# A helical minibinder against a DUF4325 domain

The target was a DUF4325 domain-containing protein from Planctomycetia: MTPIRVVELIGPVCVDPEDGAVLCQQTHTALAQGACAILDFSGVRTLTSSFLNSAVSCLFANFSVDALSQRLNWTGLDSTDEKLVHLVLKNAARYYNATPDQQAAILSASNRALED

The starting binder was: SEAEKLMKELIKVVENKYSKKIKKFVRRTGEKLIEGGNDIAVEHLSKLLKEVKDDKEAKDIVEKLLNFLKQ

A model of the two together, with the target as the first chain:
């Protein structure tokens, strides 16, 4: 099991959705080959929900929540970024398991809450 | 608004001082703020402090934005 060193793949500033998509593809390839994936964030200075949402979205389209919880591992995060990752994963899992009506309601509530 | 004014100042301040990635991040933060995404804008601005900590001018604007948005 070879960790994906995010600082080497992306750099220390992980803020763009485009960079998140790059990480998502690398992670998908490892998981599709039947391996576990370790995402190593050591050396990453700046990490945003915009990057993380993009980093995980294609994984939920292709793998069950149970498979991701068992085979996708995160390391090198401080406590603040760990909480951010868990929130992103929780929201993504809910989004991809929800019906279309539930998905629309979740997106509307998130936008309204941010507005408020 | 005051937040939009400060955000425009921040974009101007970083325009010729930072990498293309940081400039794009700042502009996208402003877009989130205009869309009413205050919680996301607060996250992004808080993260930006790590990148501008040695730039007093940019740091002062970011801190003013954060104070205004967190009320």
């Amino acid at each position: 099991m070879t960790p994906i060193r995010v600082v080497e793949l992306i750099g220390p500033v992980c803020v763009d959705p485009e960079d998140g998509a790059v990480l998502c593809q690398q992670t998908h390839t490892a998981l599709a080959q039947g391996a576990c994936a370790i995402l190593d964030f050591s050396g990453v200075r700046t990490l945003t929900s915009s990057f993380l949402n993009s980093a995980v979205s294609c994984l939920f389209a292709n793998f069950s929540v149970d498979a991701l919880s068992q085979r996708l591992n995160w390391t090198g995060l401080d406590s603040t970024d760990e909480k951010l990752v868990h929130l992103v994963l929780k929201n993504a899992a809910r989004y991809y398991n929800a019906t279309p009506d539930q998905q629309a309601a979740i997106l509307s509530a998130s936008n309204r809450a941010l507005e408020d | 608004s005051e937040a939009e004014k400060l955000m425009k100042e921040l974009i101007k301040v970083v325009e010729n001082k930072y990498s293309k990635k940081i400039k794009k991040f700042v502009r996208r933060t402003g877009e989130k703020l205009i869309e009413g995404g205050n919680d996301i804008a607060v996250e992004h601005l808080s993260k930006l402090l790590k990148e501008v900590k040695d730039d007093k001018e940019a740091k002062d604007i970011v801190e003013k934005l954060l104070n205004f948005l967190k009320q």

The site centered on two target loops, one carrying V13, V15 and D16, the other R45 through T48. Helical target residues, including the acids E18, D19 and D81, bordered them. The binder faced this surface with helices 2 and 3.

Structures and outcomes alike were computed, not measured, and each effect came from comparing predicted interfaces. Every mutant was built on the best design so far and compared with it, and swaps always refer to the binder.

## Helix 2 and the target's C-terminus

V13A + E35K ranked higher than the starting design. Binder position 13, in helix 1, had no lasting target contact as either valine or alanine. In helix 2, E35 had only grazed target E115, whereas K35 lay against it and formed a salt bridge, and binder K32 gained a hydrogen bond to its backbone. Replacing like charges with opposite ones may have helped, though the swaps were not separated. Both were carried forward.

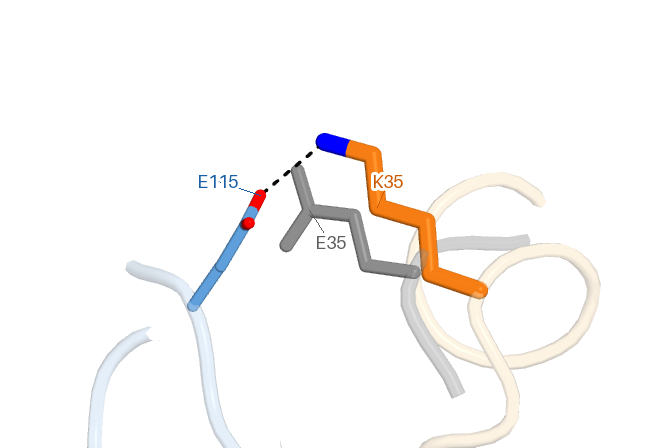
E35K beside target E115, with the old side chain in gray, the new one in orange and the target in blue. The close-ups each come from a single predicted structure, whose polar contacts are dashed; a bond that most other predictions lack is treated as absent in the text.

For K24R + K32E, predicted binding was sharply reduced. In helix 2, K24 had only brushed target D16 and E18, while R24 formed a salt bridge with D16. However, E32 lost the lysine's contacts with target E115 and D116, and the K35 salt bridge disappeared too. The acidic C-terminus may have repelled the new glutamate.

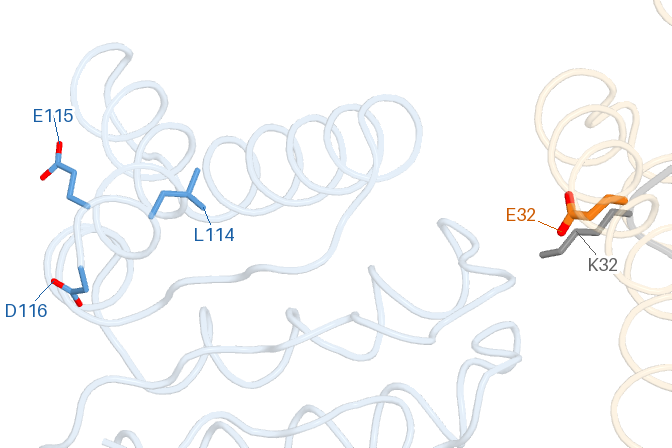
K32E with target L114, E115 and D116.

## Helix 3 and the loop from R45 to T48

K35F + E51D ranked far lower. Phenylalanine could not keep the K35 salt bridge to target E115. In helix 3, E51 had formed a salt bridge with target R45 and a hydrogen bond with T46, and aspartate, one carbon shorter, may not have reached them. The complex could not be modelled reliably, so the new contacts were unknown.

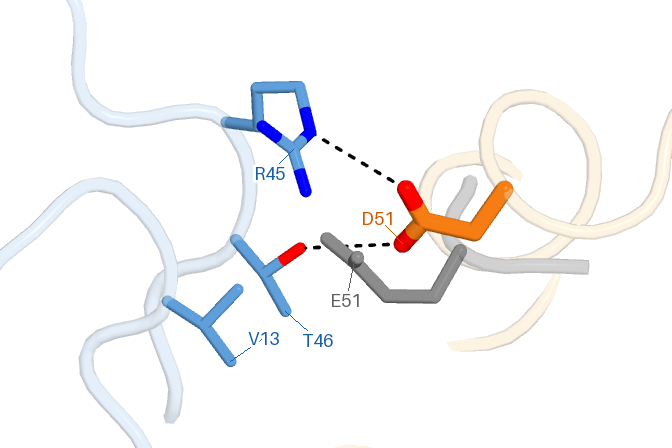
E51D with target V13, R45 and T46.

K24F + I40V was predicted to be very harmful. It put an aromatic ring near target D16 and E18 and trimmed the helix 3 side chain that had rested on target L114. No dependable placement emerged, and these modest old contacts did not readily explain so large a drop.

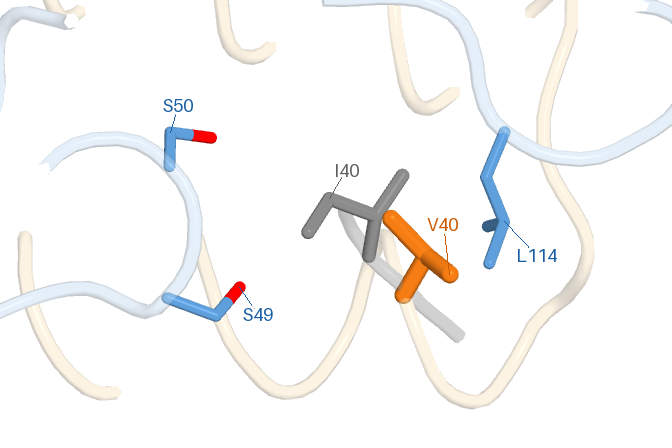
I40V, laid onto the earlier design's pose, with target S49, S50 and L114.

The predicted effect of E43M + K47R was strongly negative. Binder E43 had hydrogen-bonded to the side chain and backbone of target S49, a role methionine fills poorly. K47, one helical turn away, had lain across target L47 and T48, bonding to the L47 backbone and pairing with D81. Arginine kept the charge but may have fitted badly; the uncertain model could not settle this.

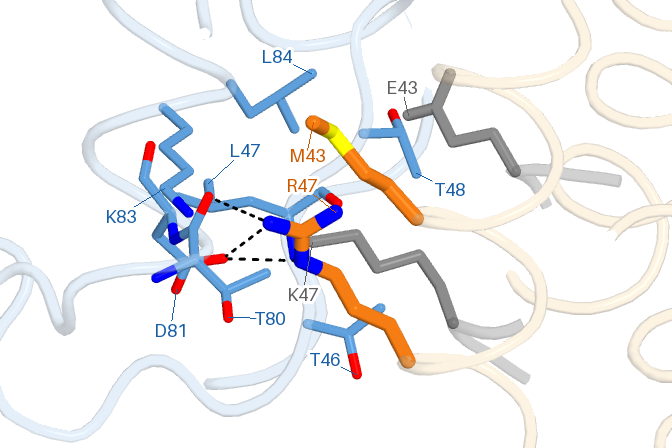
K47R and E43M with target T46, L47, T48, D81 and L84.

## The two loops and their neighbors

K21G + E51D was computed to be highly unfavorable. In helix 2, K21 had packed against target V13 and V15, hydrogen-bonded to the V13 backbone and formed a salt bridge with D19. Glycine offers no side chain for this and tends to destabilize helices. With E51 also shortened, both loops probably lost support, and the binder had no clear placement.

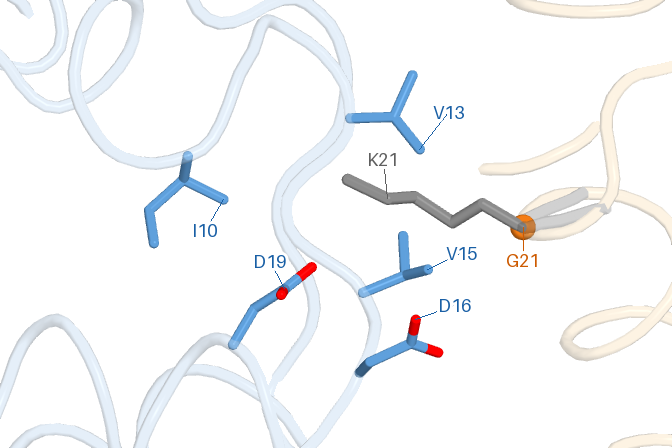
K21G, laid onto the earlier design's pose, with target V13, V15, D16 and D19.

I22L + E51Y ranked much lower. Binder I22, in helix 2, had made only glancing contact with target V13, and leucine was a conservative replacement. Tyrosine removed the charge that paired with target R45, which seemed the likelier cause, although the complex was too uncertain to show it.

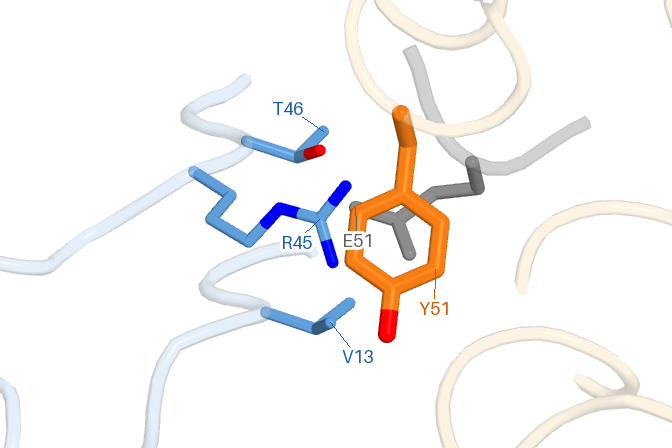
E51Y with target V13, R45 and T46.

Predicted binding was greatly reduced by F25Q + E43M. The F25 ring, in helix 2, had bridged the loops by resting on target V15 and T48. Glutamine made this nonpolar contact point polar, while methionine removed the carboxylate serving target S49. Either could have accounted for the lack of a reliable pose.

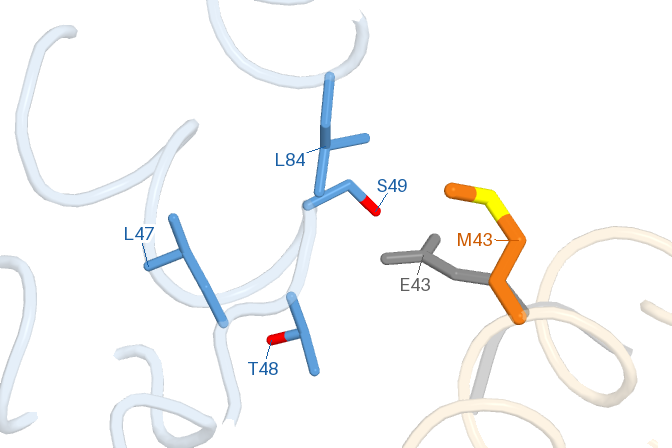
E43M, laid onto the earlier design's pose, with target L47, T48, S49 and L84.

I22L + E43D was also predicted to be very harmful. Despite conserving the chemistry at both positions, it left the binder's placement unresolved. The hydrogen bonds to target S49 may have needed glutamate's full length, though I22L, near target V13, could have contributed.

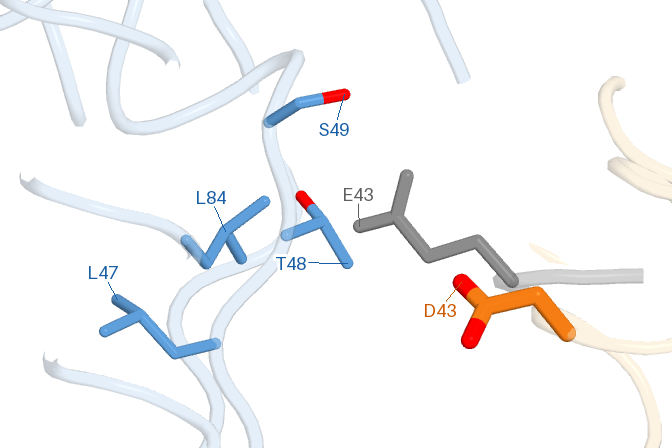
E43D with target L47, T48, S49 and L84.

F25Y + K35E ranked far lower and yielded no trustworthy complex. Position 35 reverted to its starting glutamate, again an acid near target E115. Because the starting design had formed an interface with that residue, suspicion also fell on tyrosine's hydroxyl, which may have been hard to accommodate against target V15 and T48.

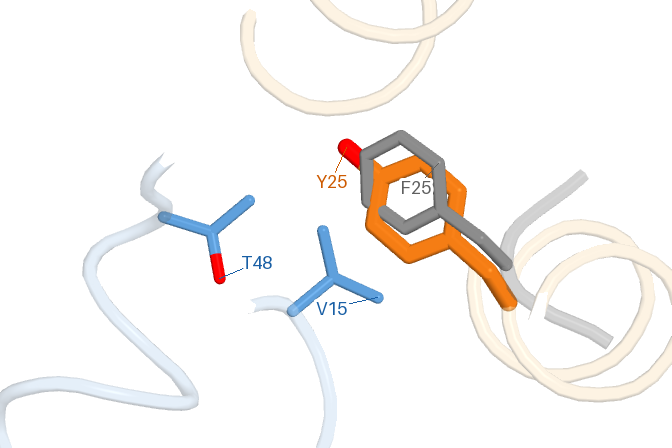
F25Y with target V15 and T48.

## Helix 2 and the acidic patch

For K24E + F25Y, the predicted effect was strongly negative. Glutamate brought negative charge near target D16 and E18, and tyrosine again altered the ring facing V15 and T48. Repulsion and crowding were both plausible, but no firm model was available to distinguish them.

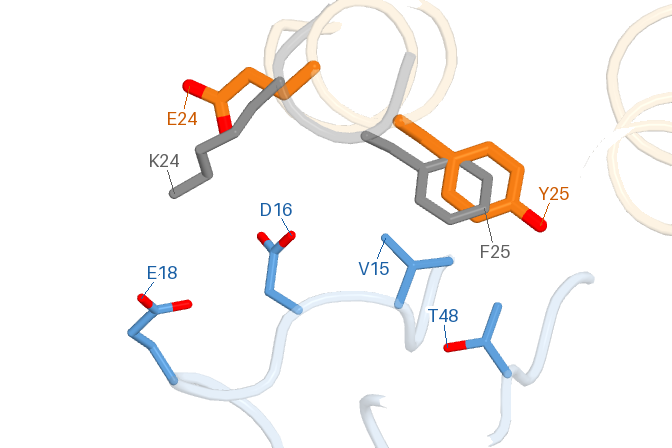
F25Y and K24E with target V15, D16, E18 and T48.

K21R + K32E was computed to be very unfavorable, leaving the new contacts undetermined. Arginine could in principle still pair with target D19, but its broad tip may not have suited the lysine's niche by V13 and V15. K32E had already appeared in a much poorer mutant, so arginine could not be blamed alone.

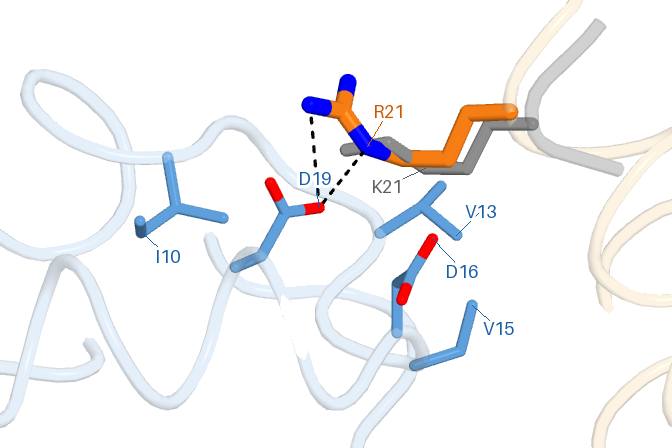
K21R with target V13, V15, D16 and D19.

## Polar contacts across both helices

K32H + E43D ranked much lower. Histidine, shorter and mostly neutral, replaced the lysine that had contacted target E115 and D116. Aspartate again shortened the partner of target S49. Lost reach was a possible explanation at either position, but the binder could not be placed with confidence.

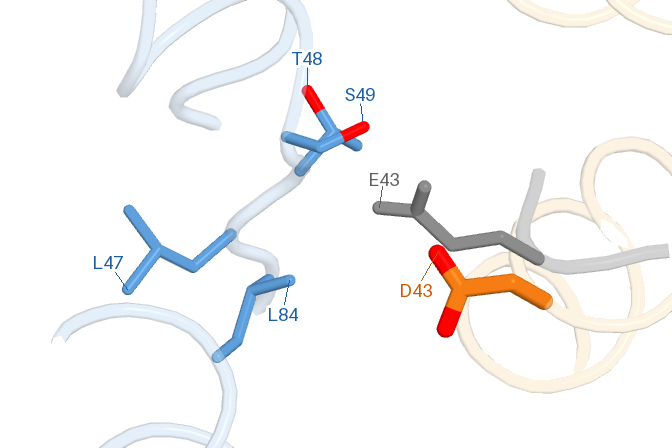
E43D with target L47, T48, S49 and L84.

With R28K + E51I, predicted binding was severely reduced. Binder R28, in helix 2, had formed salt bridges with both target D16 and E18, something lysine's smaller charged group may manage less well. Isoleucine had neither a charge for target R45 nor a hydrogen-bonding group for T46. The resulting pose was unreliable.

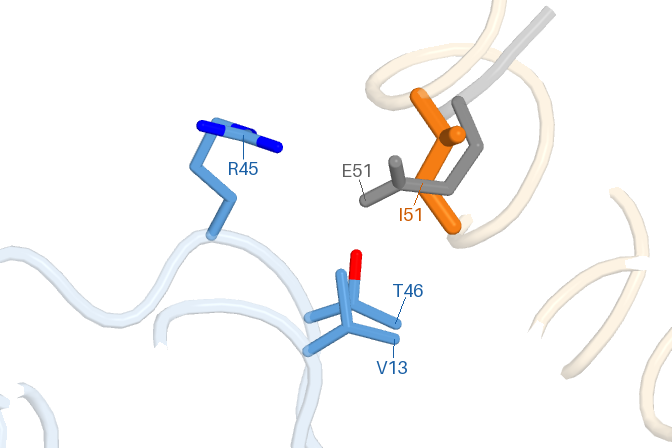
E51I with target V13, R45 and T46.

K21Q + E51D was predicted to be highly harmful. Glutamine could still donate a hydrogen bond but could not form a salt bridge with target D19, and aspartate again shortened the acid facing R45. Polarity alone may have been insufficient at position 21, though the paired swap and an unsettled model left that open.

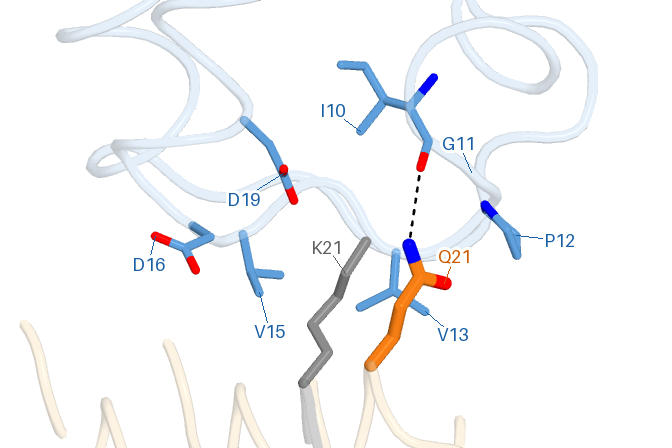
K21Q with target V13, V15, D16 and D19.

K21N + I40A ranked far lower, with no convincing placement. Asparagine lacked both the charge for target D19 and the long aliphatic stem that had lain on V13 and V15. Alanine removed most of the side chain touching target L114. K21N probably cost more, given the lysine's more extensive contacts.

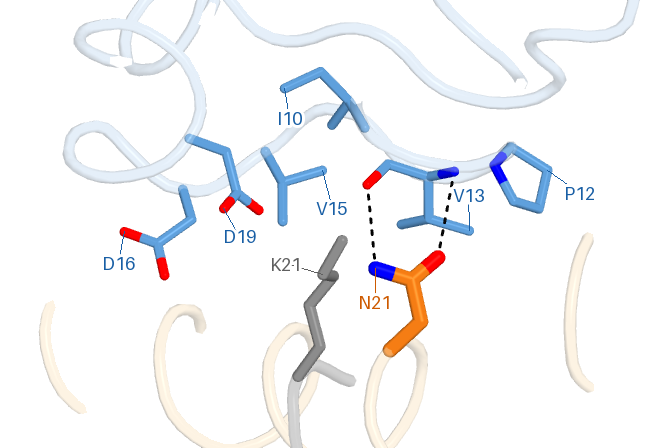
K21N with target V13, V15, D16 and D19.

The predicted effect of F25V + E51W was heavily negative. Valine was probably too small to span target V15 and T48, and tryptophan put a bulky neutral ring where an acid had met R45. Once more, no new contacts could be assigned.

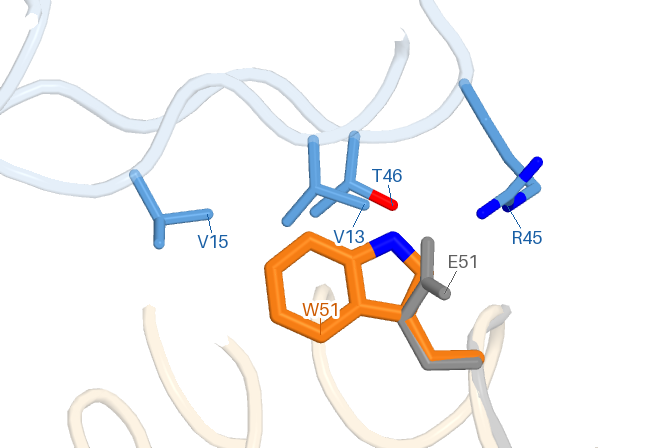
E51W, laid onto the earlier design's pose, with target V13, V15, R45 and T46.

K24R + N38I ranked higher and became the best design so far. R24 again turned a marginal contact into a salt bridge with target D16, plausibly through arginine's longer reach. Position 38, in helix 3, had no persistent target contact before or after, so contacts could not explain any contribution from isoleucine. The K32 and K35 bonds to target E115 were lost here too, suggesting that they were dispensable and that the earlier drop with K24R + K32E owed more to the glutamate itself.

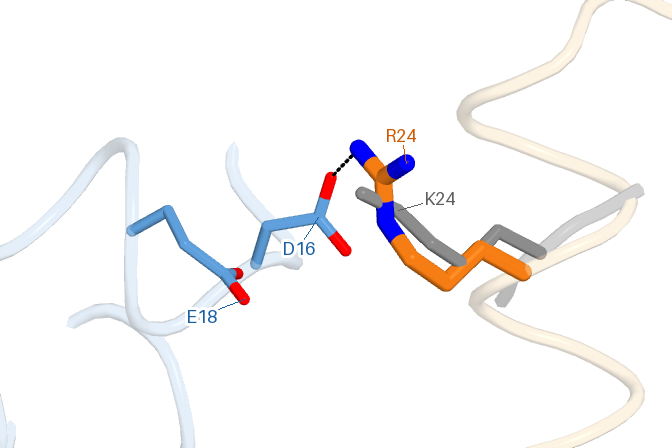
K24R with target D16 and E18.

## The whole interface

The overall best design carried V13A + K24R + E35K + N38I: SEAEKLMKELIKAVENKYSKKIKRFVRRTGEKLIKGGIDIAVEHLSKLLKEVKDDKEAKDIVEKLLNFLKQ

It ranked far higher than the start, and its interface was predicted with confidence.

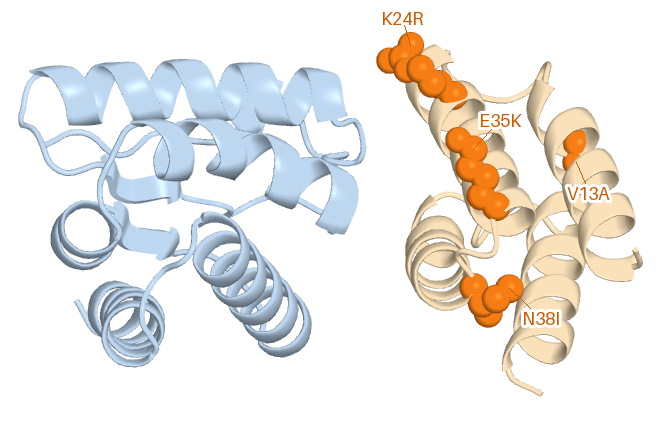
The final complex, with the target in pale blue, the binder in pale orange and side chains that differ from the start as orange spheres.

On helix 2, the predictions favored long, positive side chains facing the target's acidic patch: K21 for D19 and the V13 backbone, R24 for D16, and R28 for D16 and E18. Among them, binder F25 supplied a nonpolar ring against target V15 and T48.

On helix 3, they favored full-length glutamates, with E43 bonding to target S49 and E51 to R45 and T46. Binder K47 engaged target L47, T48 and D81, while H44 lay on T48 and bonded to S50. Binder K50 added a hydrogen bond to the target R45 backbone. Contacts with the target's C-terminus appeared optional.

The predictions argued against acids at binder positions 24, 32 and 35, against shortening or neutralizing E43 and E51, and against replacing K21, F25, R28 or K47, even with similar residues. Because every swap came paired with another, these preferences remained inferences, best supported at positions 21, 25, 43 and 51, where several replacements were tried.